Nanobody variants against an ArsR family transcriptional regulator

Target, an ArsR family transcriptional regulator: MKLLDVAAILKVLGDPTRLKIIKILSDNKERCACELLATFDITQPTLSHHMKILNNFKLVKTKKAGVWNYYTLNRKTMEELKNYMDDLFNTGA

Starting nanobody binder, numbered sequentially: QLQLVESGGGLVQAGGSMRLSCAASRNIVMYIVGWHRQAPGKQRELVAKIVAISTDYADSVKGRFTISRDNTKNTVYLQMNSLKVEDTAVYYCAAEDVETEETYWGQGTQVTVSS

A model of the two together, with the target as the first chain:
């Protein structure tokens, strides 16, 4: 993961709604769009906008089952981001 | 306003390789950049796209084409290997702003694969 990729991901996560979505998904439970809509009191087009961005940046995985989308955190991307930030801060020294 | 300029198209024999370039007039880090193609008599189709660390490919090109980005040059590349006659098309670069969804297109570059 390169510096400019991390910068882009940090811009995406800089949105309060997207950051809170990531926090909700951090428990590794699969969540349907209906749960997220209820949690944030936002419209479906607004949620779809945020989830499209998160999916395009590989921060979440999307699965369609019936009429609903289901979301999970993309652990691989999160581990890569964590490793970059740990190295940047050099907190092990 | 984002401007896109494609280059690298031309004539190539089947089985050969070619690299397309899409130079952007400004930083493209917060854009979804993709290559689309349109063969004669067919609809334009997405070939590959890239945003940050994310790449996606059409099934027909997986394993043969590679999209990449050089942010220091504001340029996106499409490396095309093992070219087939079916890959003959006009190839277009497109960039979509991730927040506004506004899309900008290049003028296209012809790729012709001869047998």
């Amino acid at each position: 993961m390169k510096l400019l990729d991390v910068a882009a991901i940090l811009k995406v996560l800089g949105d309060p709604t997207r950051l809170k979505i990531i926090k909700i998904l951090s428990d590794n439970k699969e969540r349907c769009a209906c749960e997220l809509l209820a949690t944030f009191d936002i419209t479906q087009p607004t949620l779809s906008h945020h989830m499209k961005i998160l999916n395009n940046f590989k921060l979440v995985k999307t699965k369609k089952a019936g009429v609903w989308n289901y979301y999970t955190l993309n652990r691989k991307t999160m581990e890569e981001l964590k490793n970059y930030m740990d190295d940047l801060f050099n907190t092990g020294a | 306003q984002l401007q896109l300029v494609e280059s690298g198209g031309g004539l190539v024999q089947a089985g050969g390789s070619m690299r397309l370039s899409c130079a952007a007039s400004r930083n493209i880090v917060m854009y979804i950049v993709g290559w689309h193609r349109q063969a004669p008599g067919k609809q334009r189709e997405l070939v590959a796209k890239i945003v940050a660390i994310s790449t996606d490919y059409a099934d027909s090109v997986k394993g043969r084409f590679t999209i990449s980005r050089d942010n220091t040059k504001n340029t996106v590349y499409l490396q095309m290997n093992s070219l087939k006659v079916e890959d003959t098309a006009v190839y277009y670069c497109a960039a979509e702003d991730v927040e506004t969804e506004e899309t900008y297109w290049g003028q296209g570059t012809q790729v012709t694969v001869s047998s």

All structures and binding outcomes were computed, and none was tested by experiment.

1. The starting nanobody served as the template, and its isoleucine 53, a CDR2 residue resting against target Asp5, was mutated to glycine. Predicted change in binding: none. Gly53 formed a backbone hydrogen bond to Asp5, which may have offset the lost side chain. The mutation was not kept.

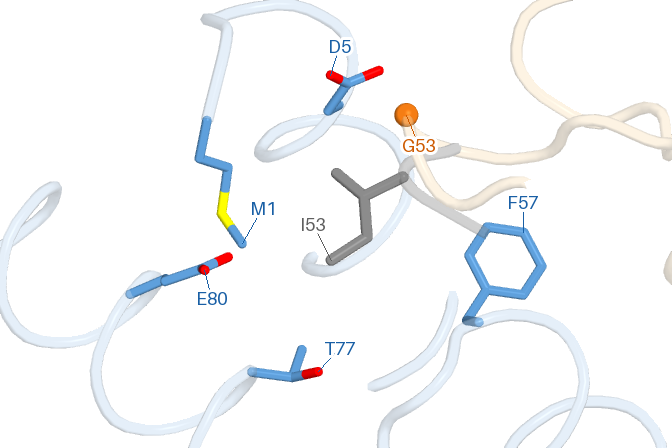
Binder isoleucine 53 (gray) to glycine (orange), with target Met1, Asp5, Phe57, Thr77 and Glu80 in blue. The close-ups each come from a single predicted structure, whose polar contacts are dashed; the discussion ignores those that don't recur across predictions.

2. Binder glutamate 99 in CDR3, which formed a salt bridge with target Arg18, was mutated to aspartate. This design was predicted to bind more weakly than the template and was set aside. No reliable pose emerged, but aspartate is one methylene shorter and may have held its charge too far from Arg18.

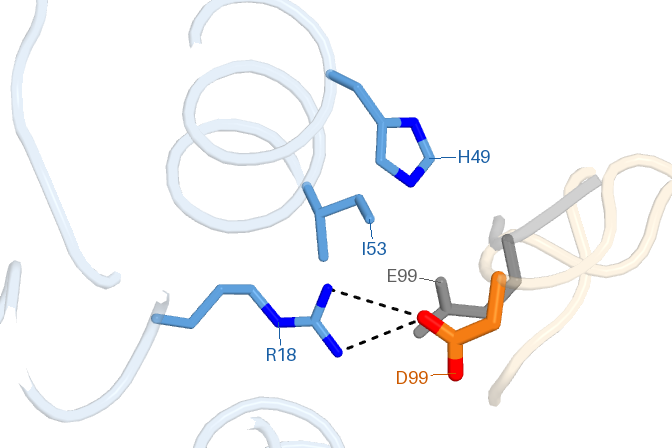
Binder glutamate 99 to aspartate, with target Arg18, His49 and Ile53.

3. Binder isoleucine 53, in contact with target Asp5, was mutated to histidine. The model suggested that affinity stayed where it was, and the template was retained. His53 lay against target Lys58 instead, while binder Glu99 gained a backbone hydrogen bond to target His49. The exchange of contacts appeared to be roughly even.

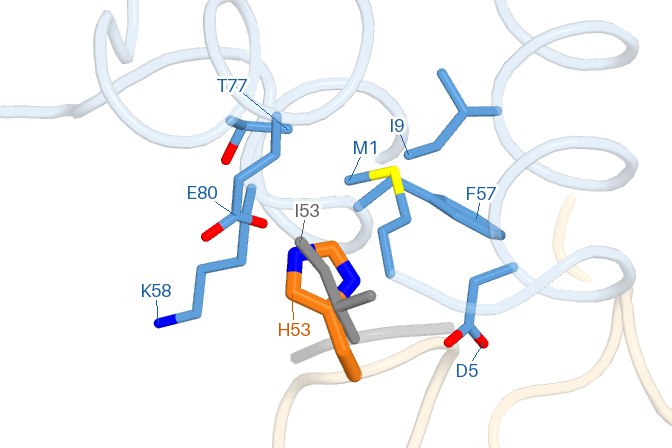
Binder isoleucine 53 to histidine, with target residues including Asp5, Phe57 and Lys58.

4. Binder valine 51 in CDR2, packed against target Asn56 and Phe57, was mutated to methionine. Direction of predicted binding: downward. The design could not be placed on the target with confidence and was dropped. A compact, branched side chain may have fitted against this helix better than a long, flexible one.

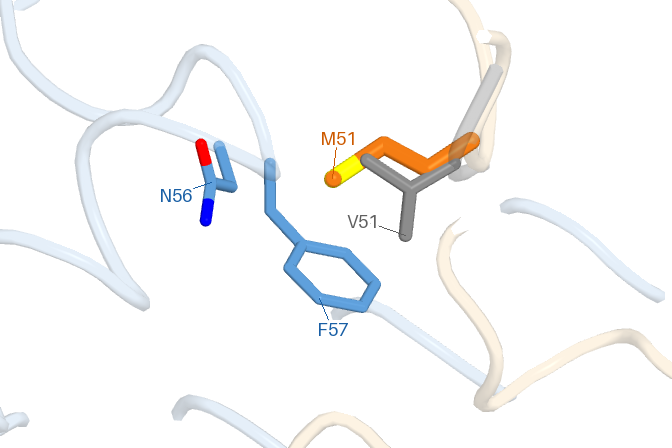
Binder valine 51 to methionine, with target Asn56 and Phe57.

5. Binder aspartate 56 in CDR2, which had no persistent contact with the target, was mutated to leucine. Modeled binding was weaker than that of the template, which stayed in place. The new pose was uncertain, and the contacts at this stage did not explain the cost of replacing an acid with a hydrophobic residue.

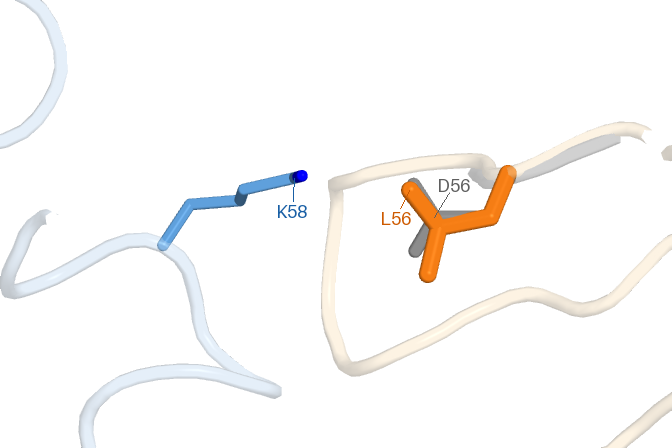
Binder aspartate 56 to leucine, laid onto the template's pose, with target Lys58.

6. Binder isoleucine 53, which lay against target Asp5, was mutated to lysine. The model left affinity about level, so the mutation was not adopted. Lys53 only grazed target Met1, Asp5, Lys58 and Glu80, forming no salt bridge with either acid. Binder Met30 gained contact with target Val12 while binder Asn71 lost target Leu4, changes that may have canceled out.

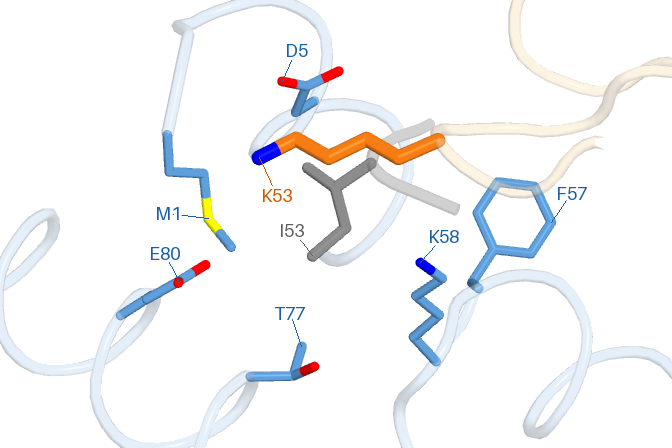
Binder isoleucine 53 to lysine, with target residues including Met1, Asp5, Lys58 and Glu80.

7. Binder methionine 30 in CDR1, which touched target Ala8, Lys11 and Phe57, was mutated to aspartate. Predicted effect on binding: a decrease. The design yielded no dependable pose and was discarded. Although an acid could in principle pair with Lys11, a short, charged side chain was probably a poor substitute for methionine against nonpolar Ala8 and Phe57.

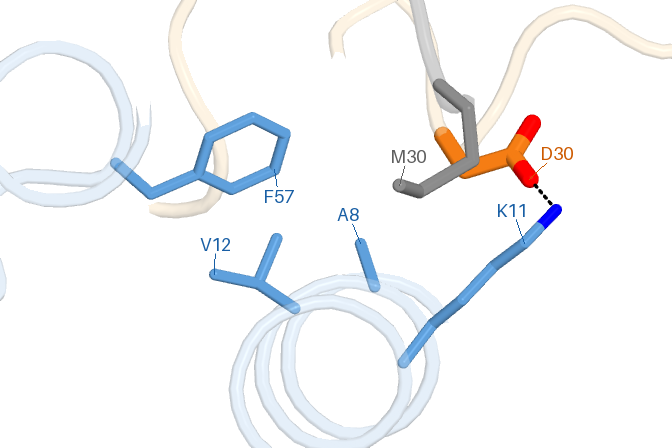
Binder methionine 30 to aspartate, with target Ala8, Lys11, Val12 and Phe57.

8. Binder valine 98 in CDR3, seated against target Phe57, was mutated to methionine. The computed binding of this design fell below that of the template, which was kept. Its contacts could not be assigned reliably. As at binder position 51, the space beside Phe57 may have suited valine better than a longer side chain.

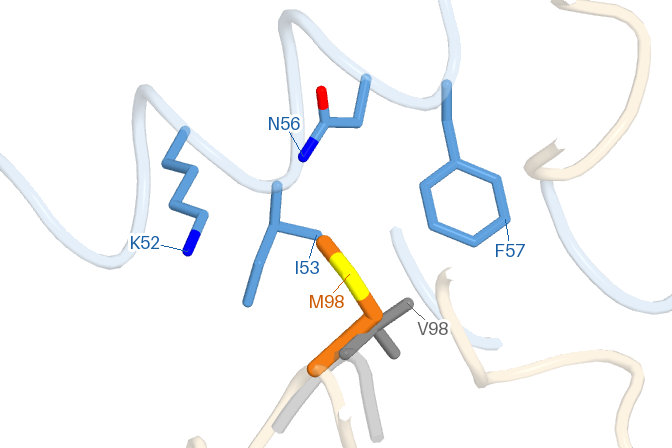
Binder valine 98 to methionine, with target Lys52, Ile53, Asn56 and Phe57.

9. Binder isoleucine 53, touching target Asp5, was mutated to tyrosine. The model suggested much the same affinity as before, and the template stood. Tyr53 hydrogen-bonded to Asp5 and packed against both it and target Lys58. Binder Met30 also reached target Val12, but the salt bridge from binder Glu101 to target Lys52 disappeared, possibly offsetting these gains.

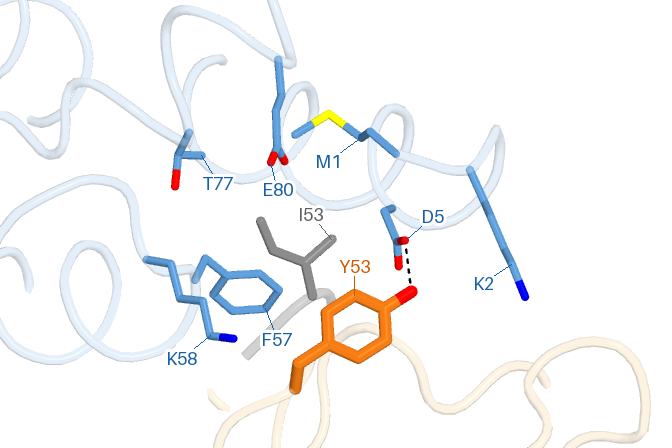
Binder isoleucine 53 to tyrosine, with target residues including Asp5, Phe57 and Lys58.

10. Binder valine 29 in CDR1, which rested on target Ala8, was mutated to leucine. Direction of predicted binding: sharply upward. Leu29 kept the Ala8 contact and also reached target Leu4, one helical turn away. Its extra length probably let it cover more of this nonpolar face of the helix. This design became the template.

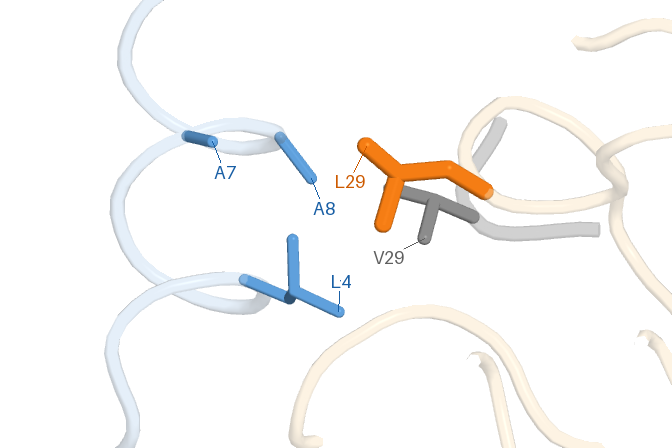
Binder valine 29 to leucine, with target Leu4, Ala7 and Ala8.

11. On the Leu29 template, binder isoleucine 53, still against target Asp5, was again mutated to histidine. The model put affinity about where it had been, and the mutation was not carried forward. His53 contacted target Met1 and Asp5, while binder Ile32 gained contact with target Asn56 and binder Ala52 with Asp5. Position 53 again appeared tolerant, with contacts shifting to little net effect.

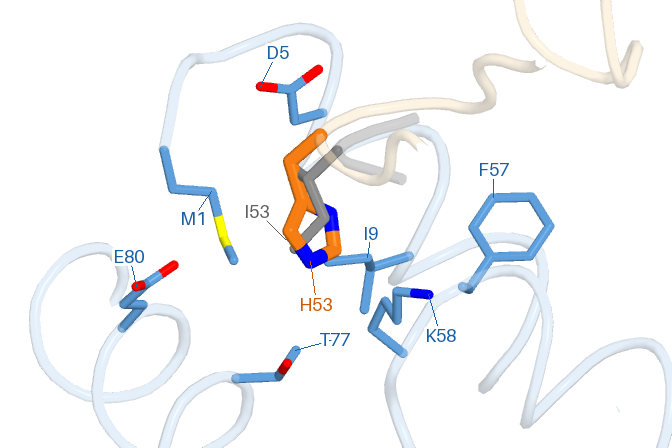
Binder isoleucine 53 to histidine, with target residues including Met1, Asp5 and Ile9.

12. Binder leucine 29, spanning target Leu4 and Ala8, was mutated to proline. This design was predicted to bind far more weakly than the template and was rejected. No trustworthy pose was obtained. Proline lacks leucine's reach and restricts the backbone, so it may have both removed the nonpolar packing and distorted CDR1.

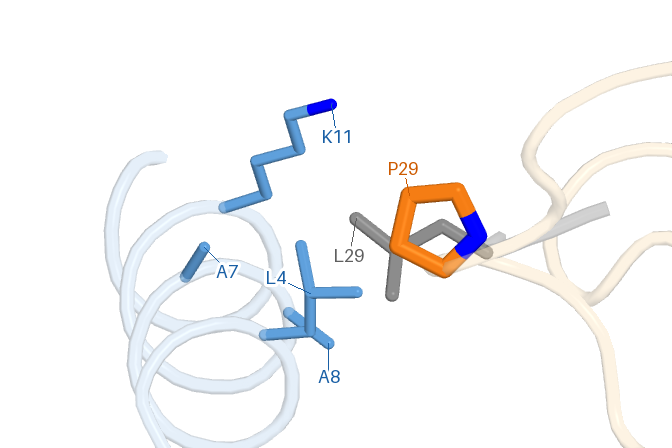
Binder leucine 29 to proline, with target Leu4, Ala7, Ala8 and Lys11.

13. Binder serine 54 in CDR2, which lay against target Lys58, was mutated to glycine. Predicted effect on binding: an increase. Gly54 only brushed target Asn56 and Lys58, but its neighbors gained contacts. Binder Lys49 hydrogen-bonded to target Asn56, binder Ile53 met target Thr77, and binder Thr55 made a backbone hydrogen bond to Lys58. Glycine's small size and backbone freedom probably let the loop settle against the target. This design became the template.

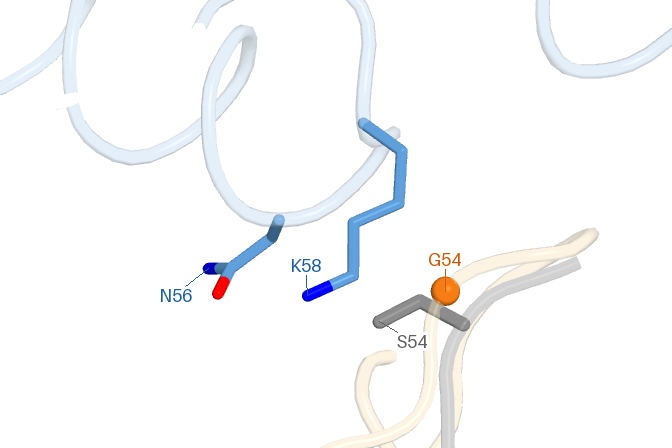
Binder serine 54 to glycine, with target Asn56 and Lys58.

14. Binder glutamate 96 in CDR3, salt-bridged to target Lys52, was mutated to aspartate. Modeled binding was weaker than that of the template, so glutamate stayed. Asp96 had no lasting contact with the target, and the backbone hydrogen bond from binder Thr55 to target Lys58 was also lost. The shorter acid apparently could not span the distance to Lys52.

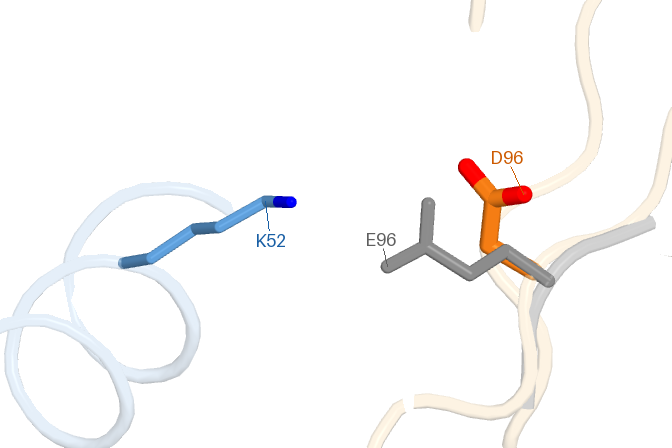
Binder glutamate 96 to aspartate, with target Lys52.

15. Binder glycine 54, in faint contact with target Asn56 and Lys58, was mutated to isoleucine. The model suggested much lower affinity than before, and the design was dropped. Ile54 packed against target Asn56, Phe57 and Lys58, but binder Lys49, Ile53 and Thr55 lost the contacts they had gained with glycine. The branched side chain probably propped the loop out of its favored position.

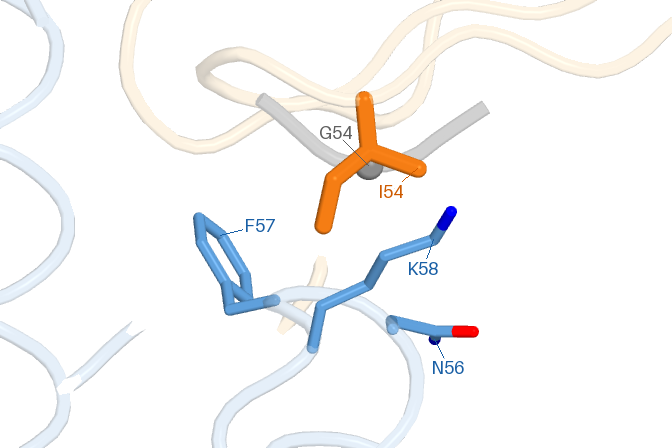
Binder glycine 54 to isoleucine, with target Asn56, Phe57 and Lys58.

16. Binder glycine 54, which skimmed target Asn56 and Lys58, was mutated to tryptophan. Direction of predicted binding: sharply downward. Trp54 hydrogen-bonded to the backbone of target Phe57 and lay against Phe57 and Lys58, yet the same neighboring contacts vanished as with isoleucine. Bulk here seemed to cost the loop more than the side chain supplied, and glycine was retained.

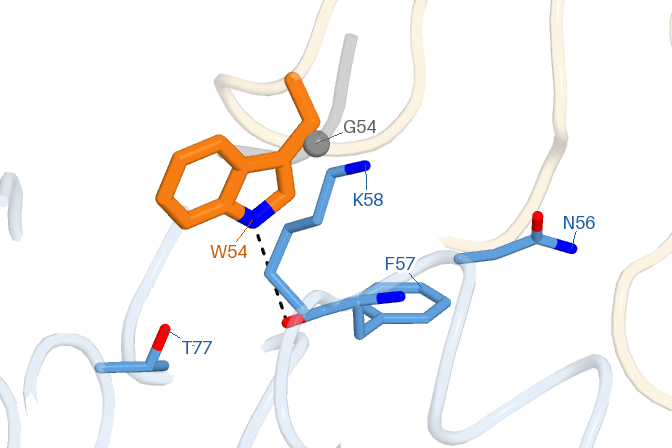
Binder glycine 54 to tryptophan, with target Asn56, Phe57, Lys58 and Thr77.

17. Binder threonine 55 in CDR2, which made a backbone hydrogen bond to target Lys58, was mutated to isoleucine. This design was predicted to bind more strongly than the template and replaced it. Ile55 made only glancing contact with Lys58, while binder Ile53 gained packing against target Ile9. A small shift of the loop may have helped, though the contacts of Ile55 itself did not explain the gain.

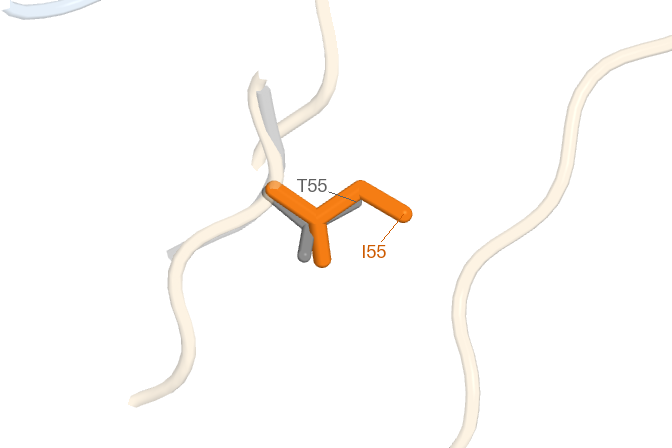
Binder threonine 55 to isoleucine, with no target residue near enough to be drawn.

Design 17 was the best overall and was predicted to bind far better than the starting nanobody. It combined valine 29 to leucine, serine 54 to glycine and threonine 55 to isoleucine, and its interface was modeled with confidence.

Final nanobody: QLQLVESGGGLVQAGGSMRLSCAASRNILMYIVGWHRQAPGKQRELVAKIVAIGIDYADSVKGRFTISRDNTKNTVYLQMNSLKVEDTAVYYCAAEDVETEETYWGQGTQVTVSS

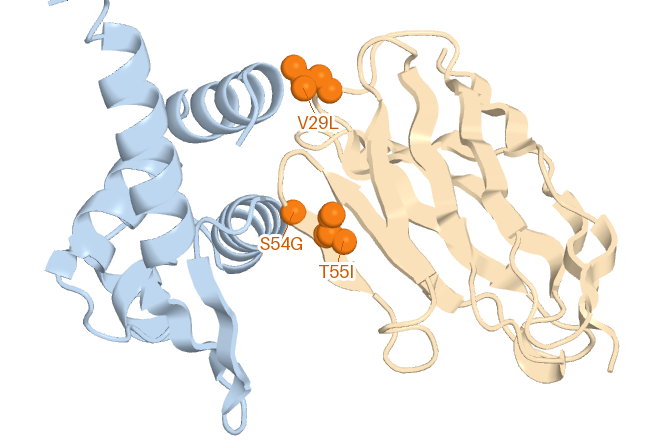
The whole final complex, with the target in pale blue, the binder in pale orange and the side chains that differ from the start as orange spheres.

The predictions favored a binder with closely fitted nonpolar side chains against the target's helices. Binder Leu29 covered target Leu4 and Ala8, and binder Met30 lay on target Ala8 and Lys11. Binder Val51, Ala52 and Val98 gathered around target Phe57, where valine was preferred to methionine at both positions tested.

The predictions also favored acids long enough to reach the target's basic residues, with binder Glu96 paired to target Lys52 and binder Glu99 to target Arg18. Binder Asp56 formed a salt bridge with target Lys58 in the final model, which might account for the earlier result with leucine. Further bridges joined binder Glu101 to target Lys52 and binder framework residue Arg69 to target Asp5, though neither position was varied.

In CDR2, the preferred residues were glycine at 54 and isoleucine at 55, both apparently acting through their neighbors, while binder position 53 accepted small, basic and aromatic residues on the templates tested. The binder changes to avoid, according to the predictions, were proline at 29, aspartate at 30, methionine at 51 or 98, leucine at 56, shortened acids at 96 or 99, and bulky side chains at 54, even when these made new contacts of their own.